# Antibody changes against a SPOR domain-containing protein

The target is a SPOR domain-containing protein from *Paenacidovorax monticola*.

Target sequence, whose residues carry no prefix: MQAKRYYITVGVFADGANARKVDKQLRQAKLPTQVQTVGTNKGEYTRVRAGPFRKASEARAAARRIRAMGLEAVVFQQR

Starting antibody Fv, with heavy (H:) and light (L:) chains each numbered sequentially: VH: QVQLVQSGGGVVQPGRSLKLSCLASGYIHKDAWFNWVKQRPGRGLEWIGRIKRIDGKTHYNQDFKDRFTISRDKSKNTLYLQMNSLRPEDTAVYYCAREAHHALADWGQGTLVTVSS VL: DIQMTQSPSTLSASVGDRVTITCKASENIGIFVSWYQQKPGKAPKLLIYGADLLLTGVPSRFSGSGSGTDFTLTISSLQPDDFATYYCGQLLNATATFGQGTKVEVK

This is the structural model for those sequences.
């Protein structure tokens, strides 16, 4: 019994400046955002996602808006 | 969503060449990478290489670099795999796949290449 | 190159079983592993990326976990549609590598 949450992966960046630009663009569009850094043997990466959304329909609508901004959008769900 | 429709396979004799095609449609991000993956009958997945749609930059698995070339025609949204000096061990299904966020998110249906005398 | 080692190579299971497949990377790849399902005669299908991010439309009985070098795909209650071959993969560093695959077959 876990409430489903939906998110949209917008970008995964080696360059943190690019991640910040995308994050700002999403916030200016009034979308909820999350930014996560992940370390690897090859360096640090920054993942930018939109969400959470409670309904799949909300996430799909947000994904269409993100794509209209010229950004990639992949919807996924997470507990 | 992105659709990938493949063509260009067939039966060829050893030593010959083939050029496989992969037509992409739907929303394609400008920085998208497209990959080619080989799968021999009853075997696992083997990465051949990838190409960046916008500028044509490529990366290759070294095992394929000397005989296989990846290219694209940006105006037709088509990716190509040129396979030269074909050998019986090149008999396989070849997939094109769109890379999104460190994963192969969309796959073509596969193209069978059979190299046989 | 980053090597991906899957285990087991073959797994016999019954409907309803909990199935666990593991994948080990030869170096720290963070969370950047993906899991694919392939049925005979079909292209692979992405199930999970970023270690635990389940694509919309993939049944919730599928889950992923892990970070660093050790990753797991779990099917909580195997269904008839889940008999297939599963691959892990990574695309982190301008190259891609896949595990050798795990065939899940009827016991």
């Amino acid at each position: 019994m876990q409430a489903k949450r939906y998110y949209i992966t917008v970008g995964v960046f080696a360059d943190g400046a690019n991640a910040r630009k995308v994050d700002k663009q999403l916030r200016q569009a009034k979308l909820p955002t999350q930014v996560q850094t992940v370390g690897t043997n090859k360096g640090e990466y920054t993942r930018v996602r939109a969400g959470p959304f409670r309904k799949a329909s909300e996430a799909r609508a947000a994904a269409r808006r993100i794509r209209a901004m010229g950004l990639e959008a992949v919807v996924f769900q997470q507990r | 969503q992105v659709q990938l429709v493949q063509s260009g396979g067939g039966v060829v004799q050893p030593g010959r060449s083939l050029k496989l095609s992969c037509l992409a449609s739907g929303y394609i991000h400008k920085d998208a990478w497209f990959n080619w993956v080989k799968q021999r009958p009853g075997r696992g997945l083997e990465w051949i290489g990838r190409i960046k749609r916008i500028d044509g930059k490529t990366h290759y698995n070294q095992d394929f670099k000397d005989r296989f070339t990846i290219s694209r025609d940006k105006s037709k949204n088509t990716l190509y795999l040129q396979m030269n000096s074909l050998r019986p061990e090149d008999t396989a299904v070849y997939y094109c796949a769109r890379e999104a966020h460190h994963a192969l998110a969309d796959w073509g249906q596969g193209t069978l290449v059979t190299v046989s005398s | 190159d980053i090597q991906m080692t899957q285990s087991p190579s073959t797994l016999s299971a019954s409907v309803g079983d909990r199935v666990t497949i593991t994948c080990k990377a030869s170096e720290n790849i963070g969370i950047f592993v993906s899991w694919y399902q392939q049925k005979p005669g079909k292209a692979p299908k992405l199930l999970i990326y970023g270690a635990d991010l389940l694509l919309t439309g993939v049944p919730s009985r599928f889950s992923g976990s892990g970070s660093g070098t050790d990753f797991t795909l779990t099917i909580s209650s195997l269904q008839p549609d889940d008999f297939a071959t599963y691959y892990c993969g990574q695309l982190l560093n301008a190259t891609a590598t896949f595990g050798q695959g795990t065939k899940v077959e009827v016991k």

All structures and binding effects here are computed, not measured.

## H:H29R + L:N28W

Is this mutant predicted to bind more strongly than the starting design, or more weakly?

More weakly. H:His29 hydrogen-bonds to the backbone of the target's Gly70 and rests against Leu71 and Glu72, while L:Asn28 lies along Thr40 and Asn41, pairing backbones with the latter. The mutant has no reliable pose. Either larger side chain may crowd its site, but their effects cannot be separated.

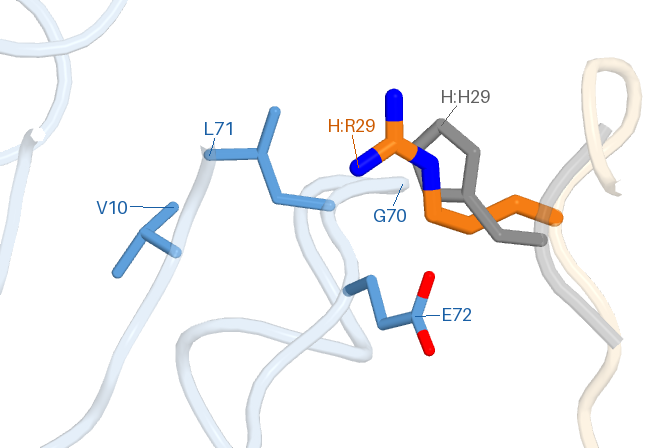
H:H29R near Val10, Gly70, Leu71 and Glu72, with the old side chain gray, the new one orange and target residues blue. The close-ups each come from a single predicted structure, whose polar contacts are dashed; the discussion ignores those that don't recur across predictions.

## L:F32P

Should I expect L:F32P to boost binding?

No, expect a decline. The L:Phe32 ring covers a largely nonpolar patch made of Val12, Val38, Thr40 and Tyr45. With proline, the model cannot place the antibody with confidence. Proline lacks the ring's reach and may also distort the loop.

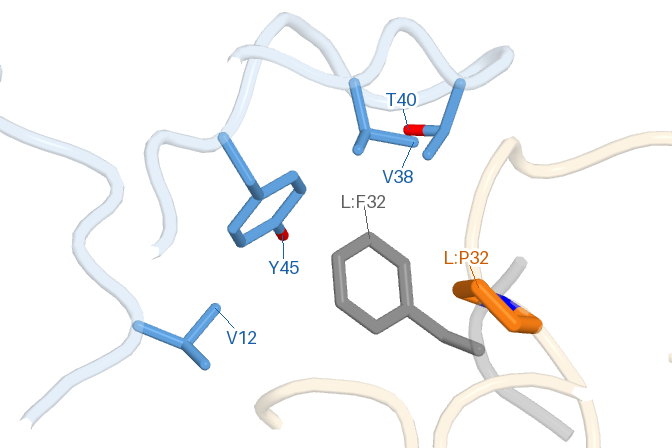
L:F32P, laid onto the earlier design's pose, with Val12, Val38, Thr40 and Tyr45.

## L:N93D

Would L:N93D tighten or loosen the predicted grip on the target?

Tighten it. L:Asn93 already lies against Lys42. Aspartate keeps that contact with a similar shape and adds a salt bridge, and L:Ile2 now meets the lysine too. The complementary charge plausibly helps, and this mutant becomes the incumbent, the design to beat.

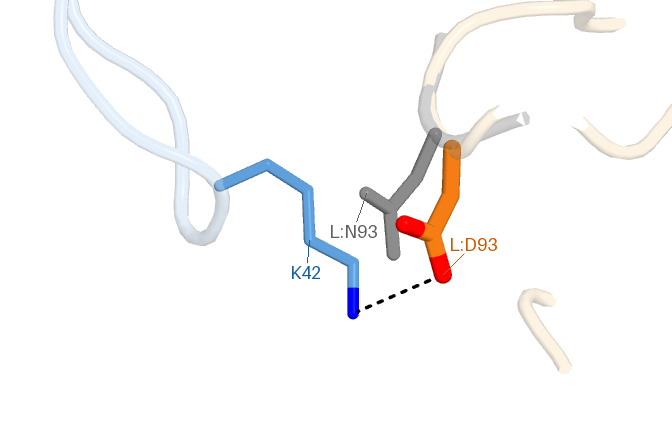
L:N93D beside Lys42.

## L:D93A

Is it true that L:D93A would impair recognition of the target?

No, predicted recognition stays about steady. Alanine gives up the salt bridge and only grazes Lys42. The contacts do not explain why this costs so little, but it suggests that the bridge is dispensable. The incumbent keeps aspartate.

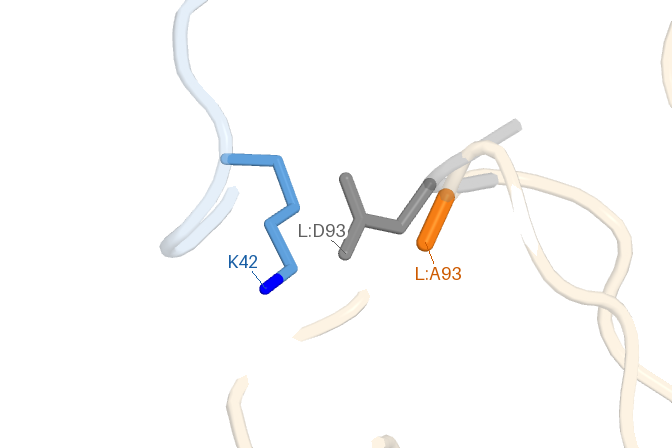
L:D93A beside Lys42.

## L:G30S

How does L:G30S stack up against the incumbent on predicted binding?

Far behind it. L:Gly30 only brushes Val38, Gly39 and Thr40, yet serine leaves no trustworthy pose. There may be no room for a side chain, or the loop may need a backbone shape that glycine adopts most easily. Glycine stays.

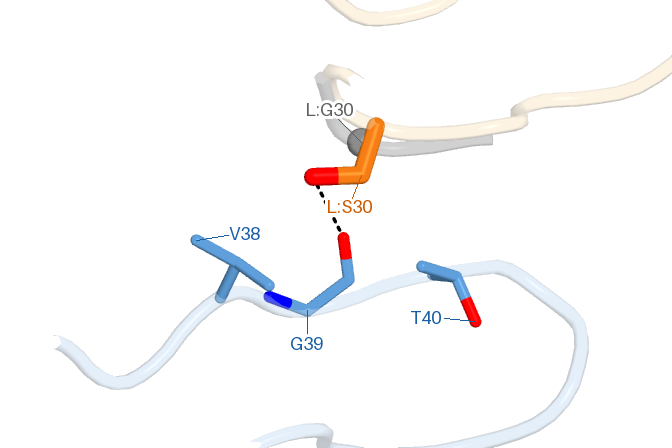
L:G30S near Val38, Gly39 and Thr40.

## L:I31Q

I only have budget for mutants predicted to improve binding. Does L:I31Q qualify?

It doesn't; predicted binding is about flat. Isoleucine's nonpolar contact with Val38 gives way to a hydrogen bond from glutamine to Arg47, and elsewhere L:Thr56 gains one to the Val75 backbone. The exchange appears to be even, so isoleucine remains.

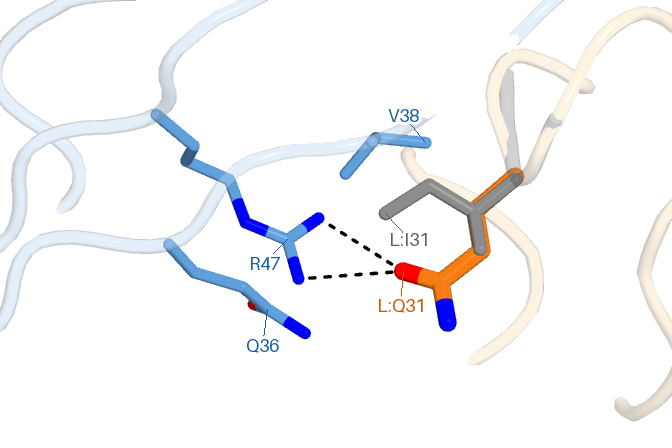
L:I31Q with Gln36, Val38 and Arg47.

## L:F32S + L:T56D

Is this pair expected to make a stronger binder than the incumbent, or a weaker one?

A weaker one. Serine at L:32 makes no lasting contact where phenylalanine covered the Val12 patch. At L:56, threonine touches Tyr6, Val75 and Phe76; aspartate keeps to Val75, pairs backbones with it and forms a salt bridge with Arg60. Elsewhere, H:His102 reaches Tyr45 and H:His29 loses a hydrogen bond to the Glu72 backbone.

Losing the ring is the likelier cause, given L:F32P, though neither change is tested alone. Both are dropped.

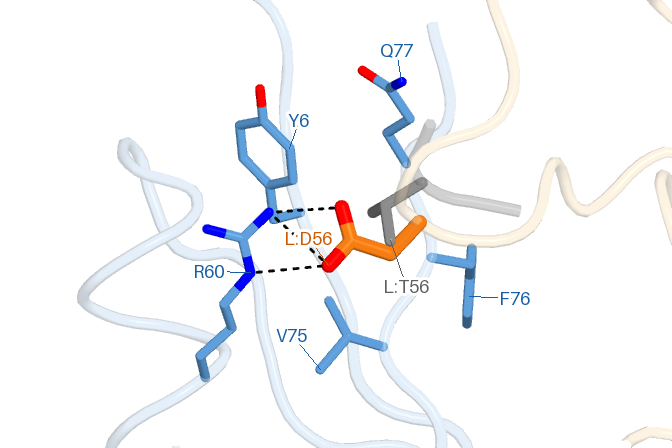
L:T56D with Tyr6, Arg60, Val75, Phe76 and Gln77.

## L:L92T

Should I expect better binding from L:L92T?

No, a drop is predicted. L:Leu92 nestles against Thr40, Lys42 and Tyr45, whereas the shorter threonine leaves only a backbone hydrogen bond to Tyr45. L:Ile2 also loses Lys42, although L:Leu54 gains contact with Gln77. This site seems to reward leucine's nonpolar bulk, which is retained.

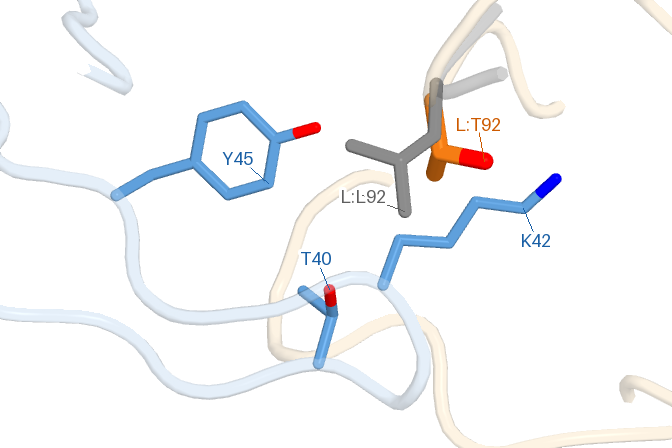
L:L92T with Thr40, Lys42 and Tyr45.

## H:H29V + L:Y49F

Would these two changes tighten or loosen the modelled grip?

Tighten it. Valine at H:29 still touches Leu71 and Glu72, without histidine's hydrogen bonds to the Gly70 and Glu72 backbones. Phenylalanine at the framework position L:49 still sits against Thr9, Val74 and Phe76, without tyrosine's hydrogen bond to Thr9.

Burying a polar group means stripping away its water, and those bonds may not have repaid the cost. Neither change can be credited alone, and both enter the incumbent.

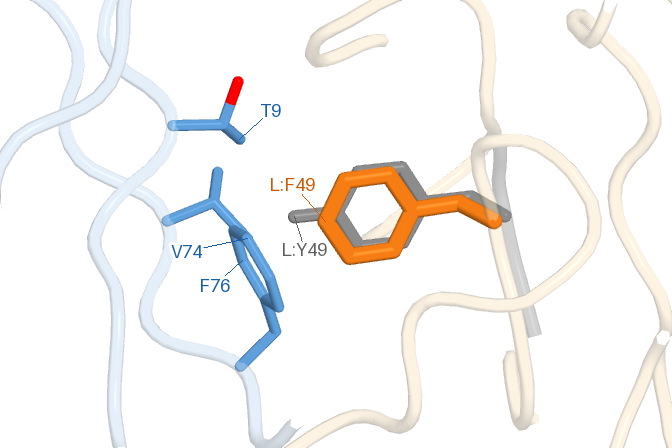
L:Y49F with Thr9, Val74 and Phe76.

## L:L53K

Would it be true to say that L:L53K impairs recognition?

Yes, recognition is predicted to suffer. Lysine keeps leucine's contact with Phe76 but brings a positive charge close to Arg47 and Arg49. Repulsion with no new packing to offset it is a plausible reason. Leucine stays.

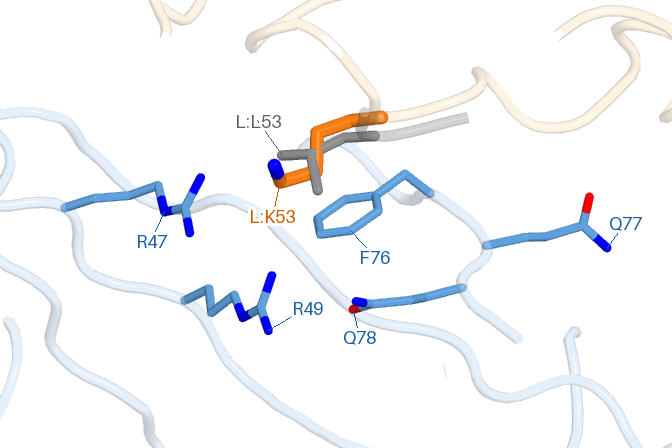
L:L53K near Arg47, Arg49 and Phe76.

## L:N28R + L:T56R

Where does this pair stand against the incumbent in predicted binding?

Far behind. In the incumbent, L:Asn28 touches Thr40 and pairs backbones with Asn41, while L:Thr56 just skims Tyr6, Val75, Phe76 and Gln77. The two arginines yield no dependable pose. Bulk, or positive charge near Lys42 and Arg60, could be responsible, but neither change can be singled out. Both are discarded.

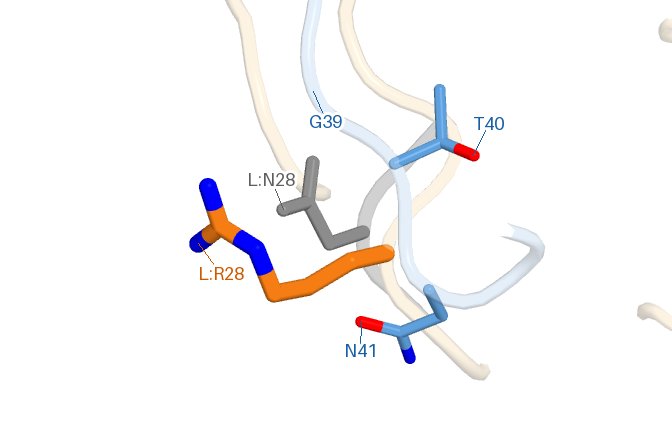
L:N28R near Gly39, Thr40 and Asn41.

## L:T56L

If I can only afford mutants expected to bind better, does L:T56L make the cut?

It does; predicted binding goes up. Where threonine makes glancing contact, leucine settles against Tyr6, Arg60, Val75 and Gln77. The larger nonpolar side chain probably fills this site better, and the gain comes even though L:Asp93 loses its salt bridge to Lys42. Leucine joins the incumbent.

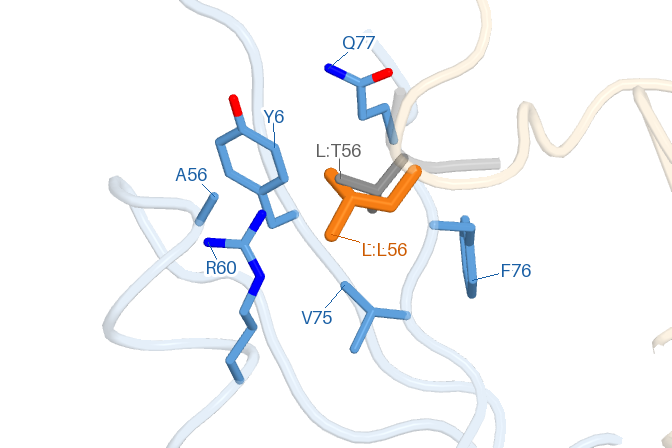
L:T56L with Tyr6, Arg60, Val75 and Gln77.

## H:A103F

Which better describes H:A103F, a stronger predicted binder than the incumbent or a weaker one?

A stronger one. Alanine at this position in the third heavy-chain loop makes no consistent contact, while phenylalanine reaches Val74. H:His101 gives up its own contact with Val74 and its hydrogen bond to the Thr9 backbone, and the L:Asp93 salt bridge returns. Covering the valine with a nonpolar ring likely helps, and the change is carried forward.

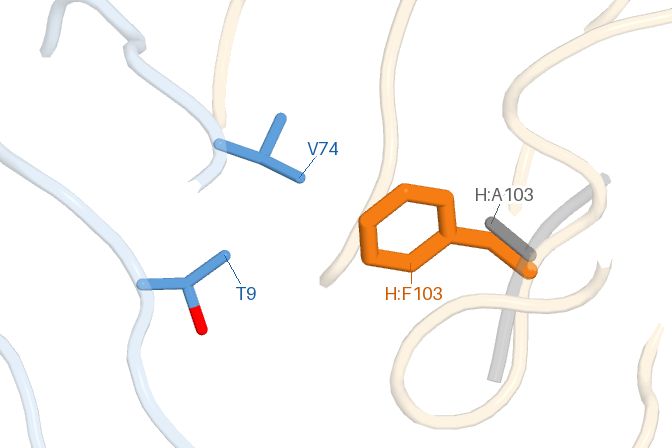
H:A103F with Thr9 and Val74.

## H:H101F

Is H:H101F likely to boost binding?

No, expect little change. Histidine lies across Thr9, Val10, Gly11, Val12 and Glu72. Phenylalanine covers the same residues and adds Val74, perhaps to little effect because H:Phe103 already reaches it. Either flat ring seems to suit this surface, and histidine stays.

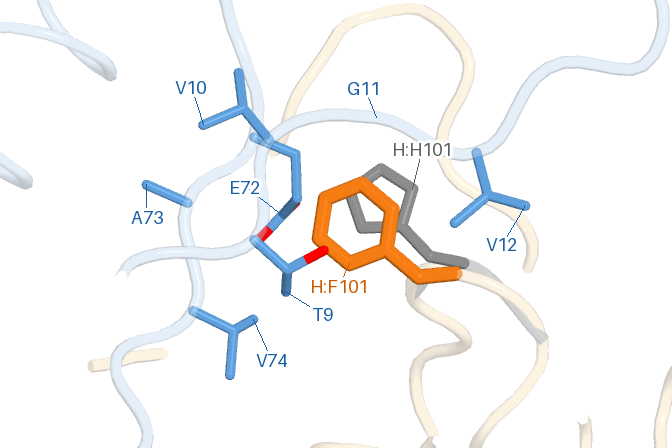
H:H101F over Thr9 through Val12, Glu72 and Val74.

## L:N28T

Is L:N28T expected to tighten the hold on the target or loosen it?

Loosen it. Threonine preserves asparagine's contact with Thr40 and its backbone hydrogen bond with Asn41, and even adds packing on Asn41. However, L:Ile2 and L:Leu92 both lose Lys42. The branched side chain may shift the fit around this target loop, so asparagine is kept.

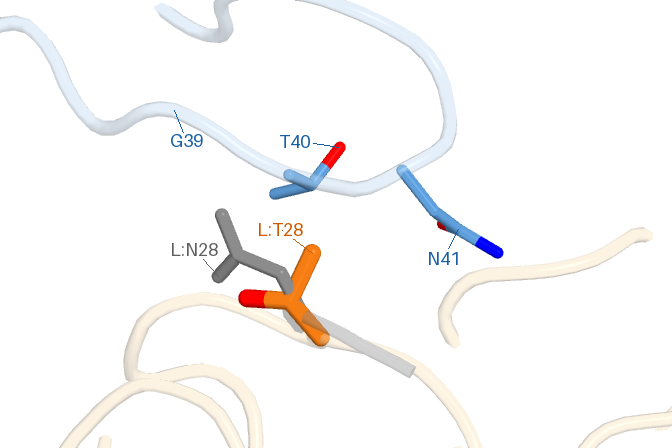
L:N28T with Gly39, Thr40 and Asn41.

## L:L53R

Is it true that recognition would be impaired by L:L53R?

No, it is predicted to improve. Leucine touches Phe76 and Gln78. Arginine keeps Phe76 and, despite the like charges of Arg47 and Arg49, packs against Arg47, as L:Ile31 now does too.

Arginine's flat, charged tip can stack on another arginine in a way that lysine's cannot. That may explain the contrast with L:L53K, although the lysine is tested on an earlier incumbent. Arginine is adopted.

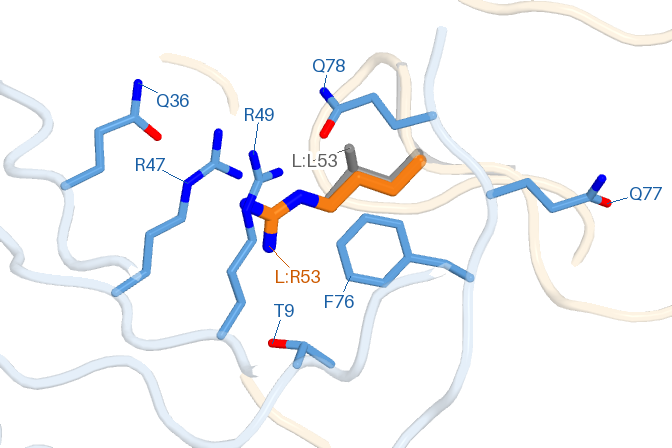
L:L53R with Arg47, Arg49 and Phe76.

## The resulting design

The best design overall carries H:H29V + H:A103F + L:Y49F + L:L53R + L:T56L + L:N93D. It is predicted to bind far better than the starting design, with a confidently modelled interface.

Its sequence is: VH: QVQLVQSGGGVVQPGRSLKLSCLASGYIVKDAWFNWVKQRPGRGLEWIGRIKRIDGKTHYNQDFKDRFTISRDKSKNTLYLQMNSLRPEDTAVYYCAREAHHFLADWGQGTLVTVSS VL: DIQMTQSPSTLSASVGDRVTITCKASENIGIFVSWYQQKPGKAPKLLIFGADRLLLGVPSRFSGSGSGTDFTLTISSLQPDDFATYYCGQLLDATATFGQGTKVEVK

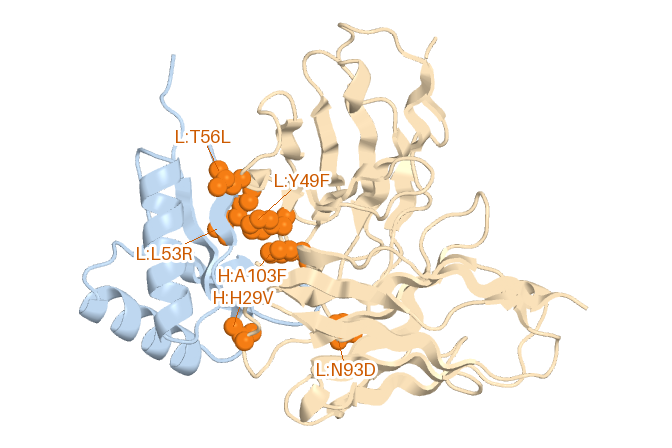
The final complex, with the target pale blue, the binder pale orange and side chains that differ from the start as orange spheres.

## What does this target want from a binder?

The predictions favor nonpolar cover for the target's strands: phenylalanine at L:32 over Val12, Val38 and Tyr45, leucine at L:92 beside Tyr45, phenylalanine at H:103 on Val74, and leucine at L:56 by Tyr6 and Val75. They also favor H:Val29 and L:Phe49, taken as a pair. Histidine and phenylalanine serve about equally at H:101, as do isoleucine and glutamine at L:31.

Charge depends on its setting. Near Lys42, aspartate at L:93 is preferred to asparagine, though alanine does about as well. Beside Arg47, L:53 favors arginine and disfavors lysine. H:Arg98 with Glu72, H:Tyr27 against Arg67 and the backbone pairing of L:Leu54 with Gln77 appear in both the starting and final models, but are untested.

The predictions argue against shrinking L:Phe32 or L:Leu92, and against replacing L:Asn28 or L:Gly30 alongside the target's Val38 to Asn41 stretch. Every mutant that alters one of those positions is predicted to bind more weakly.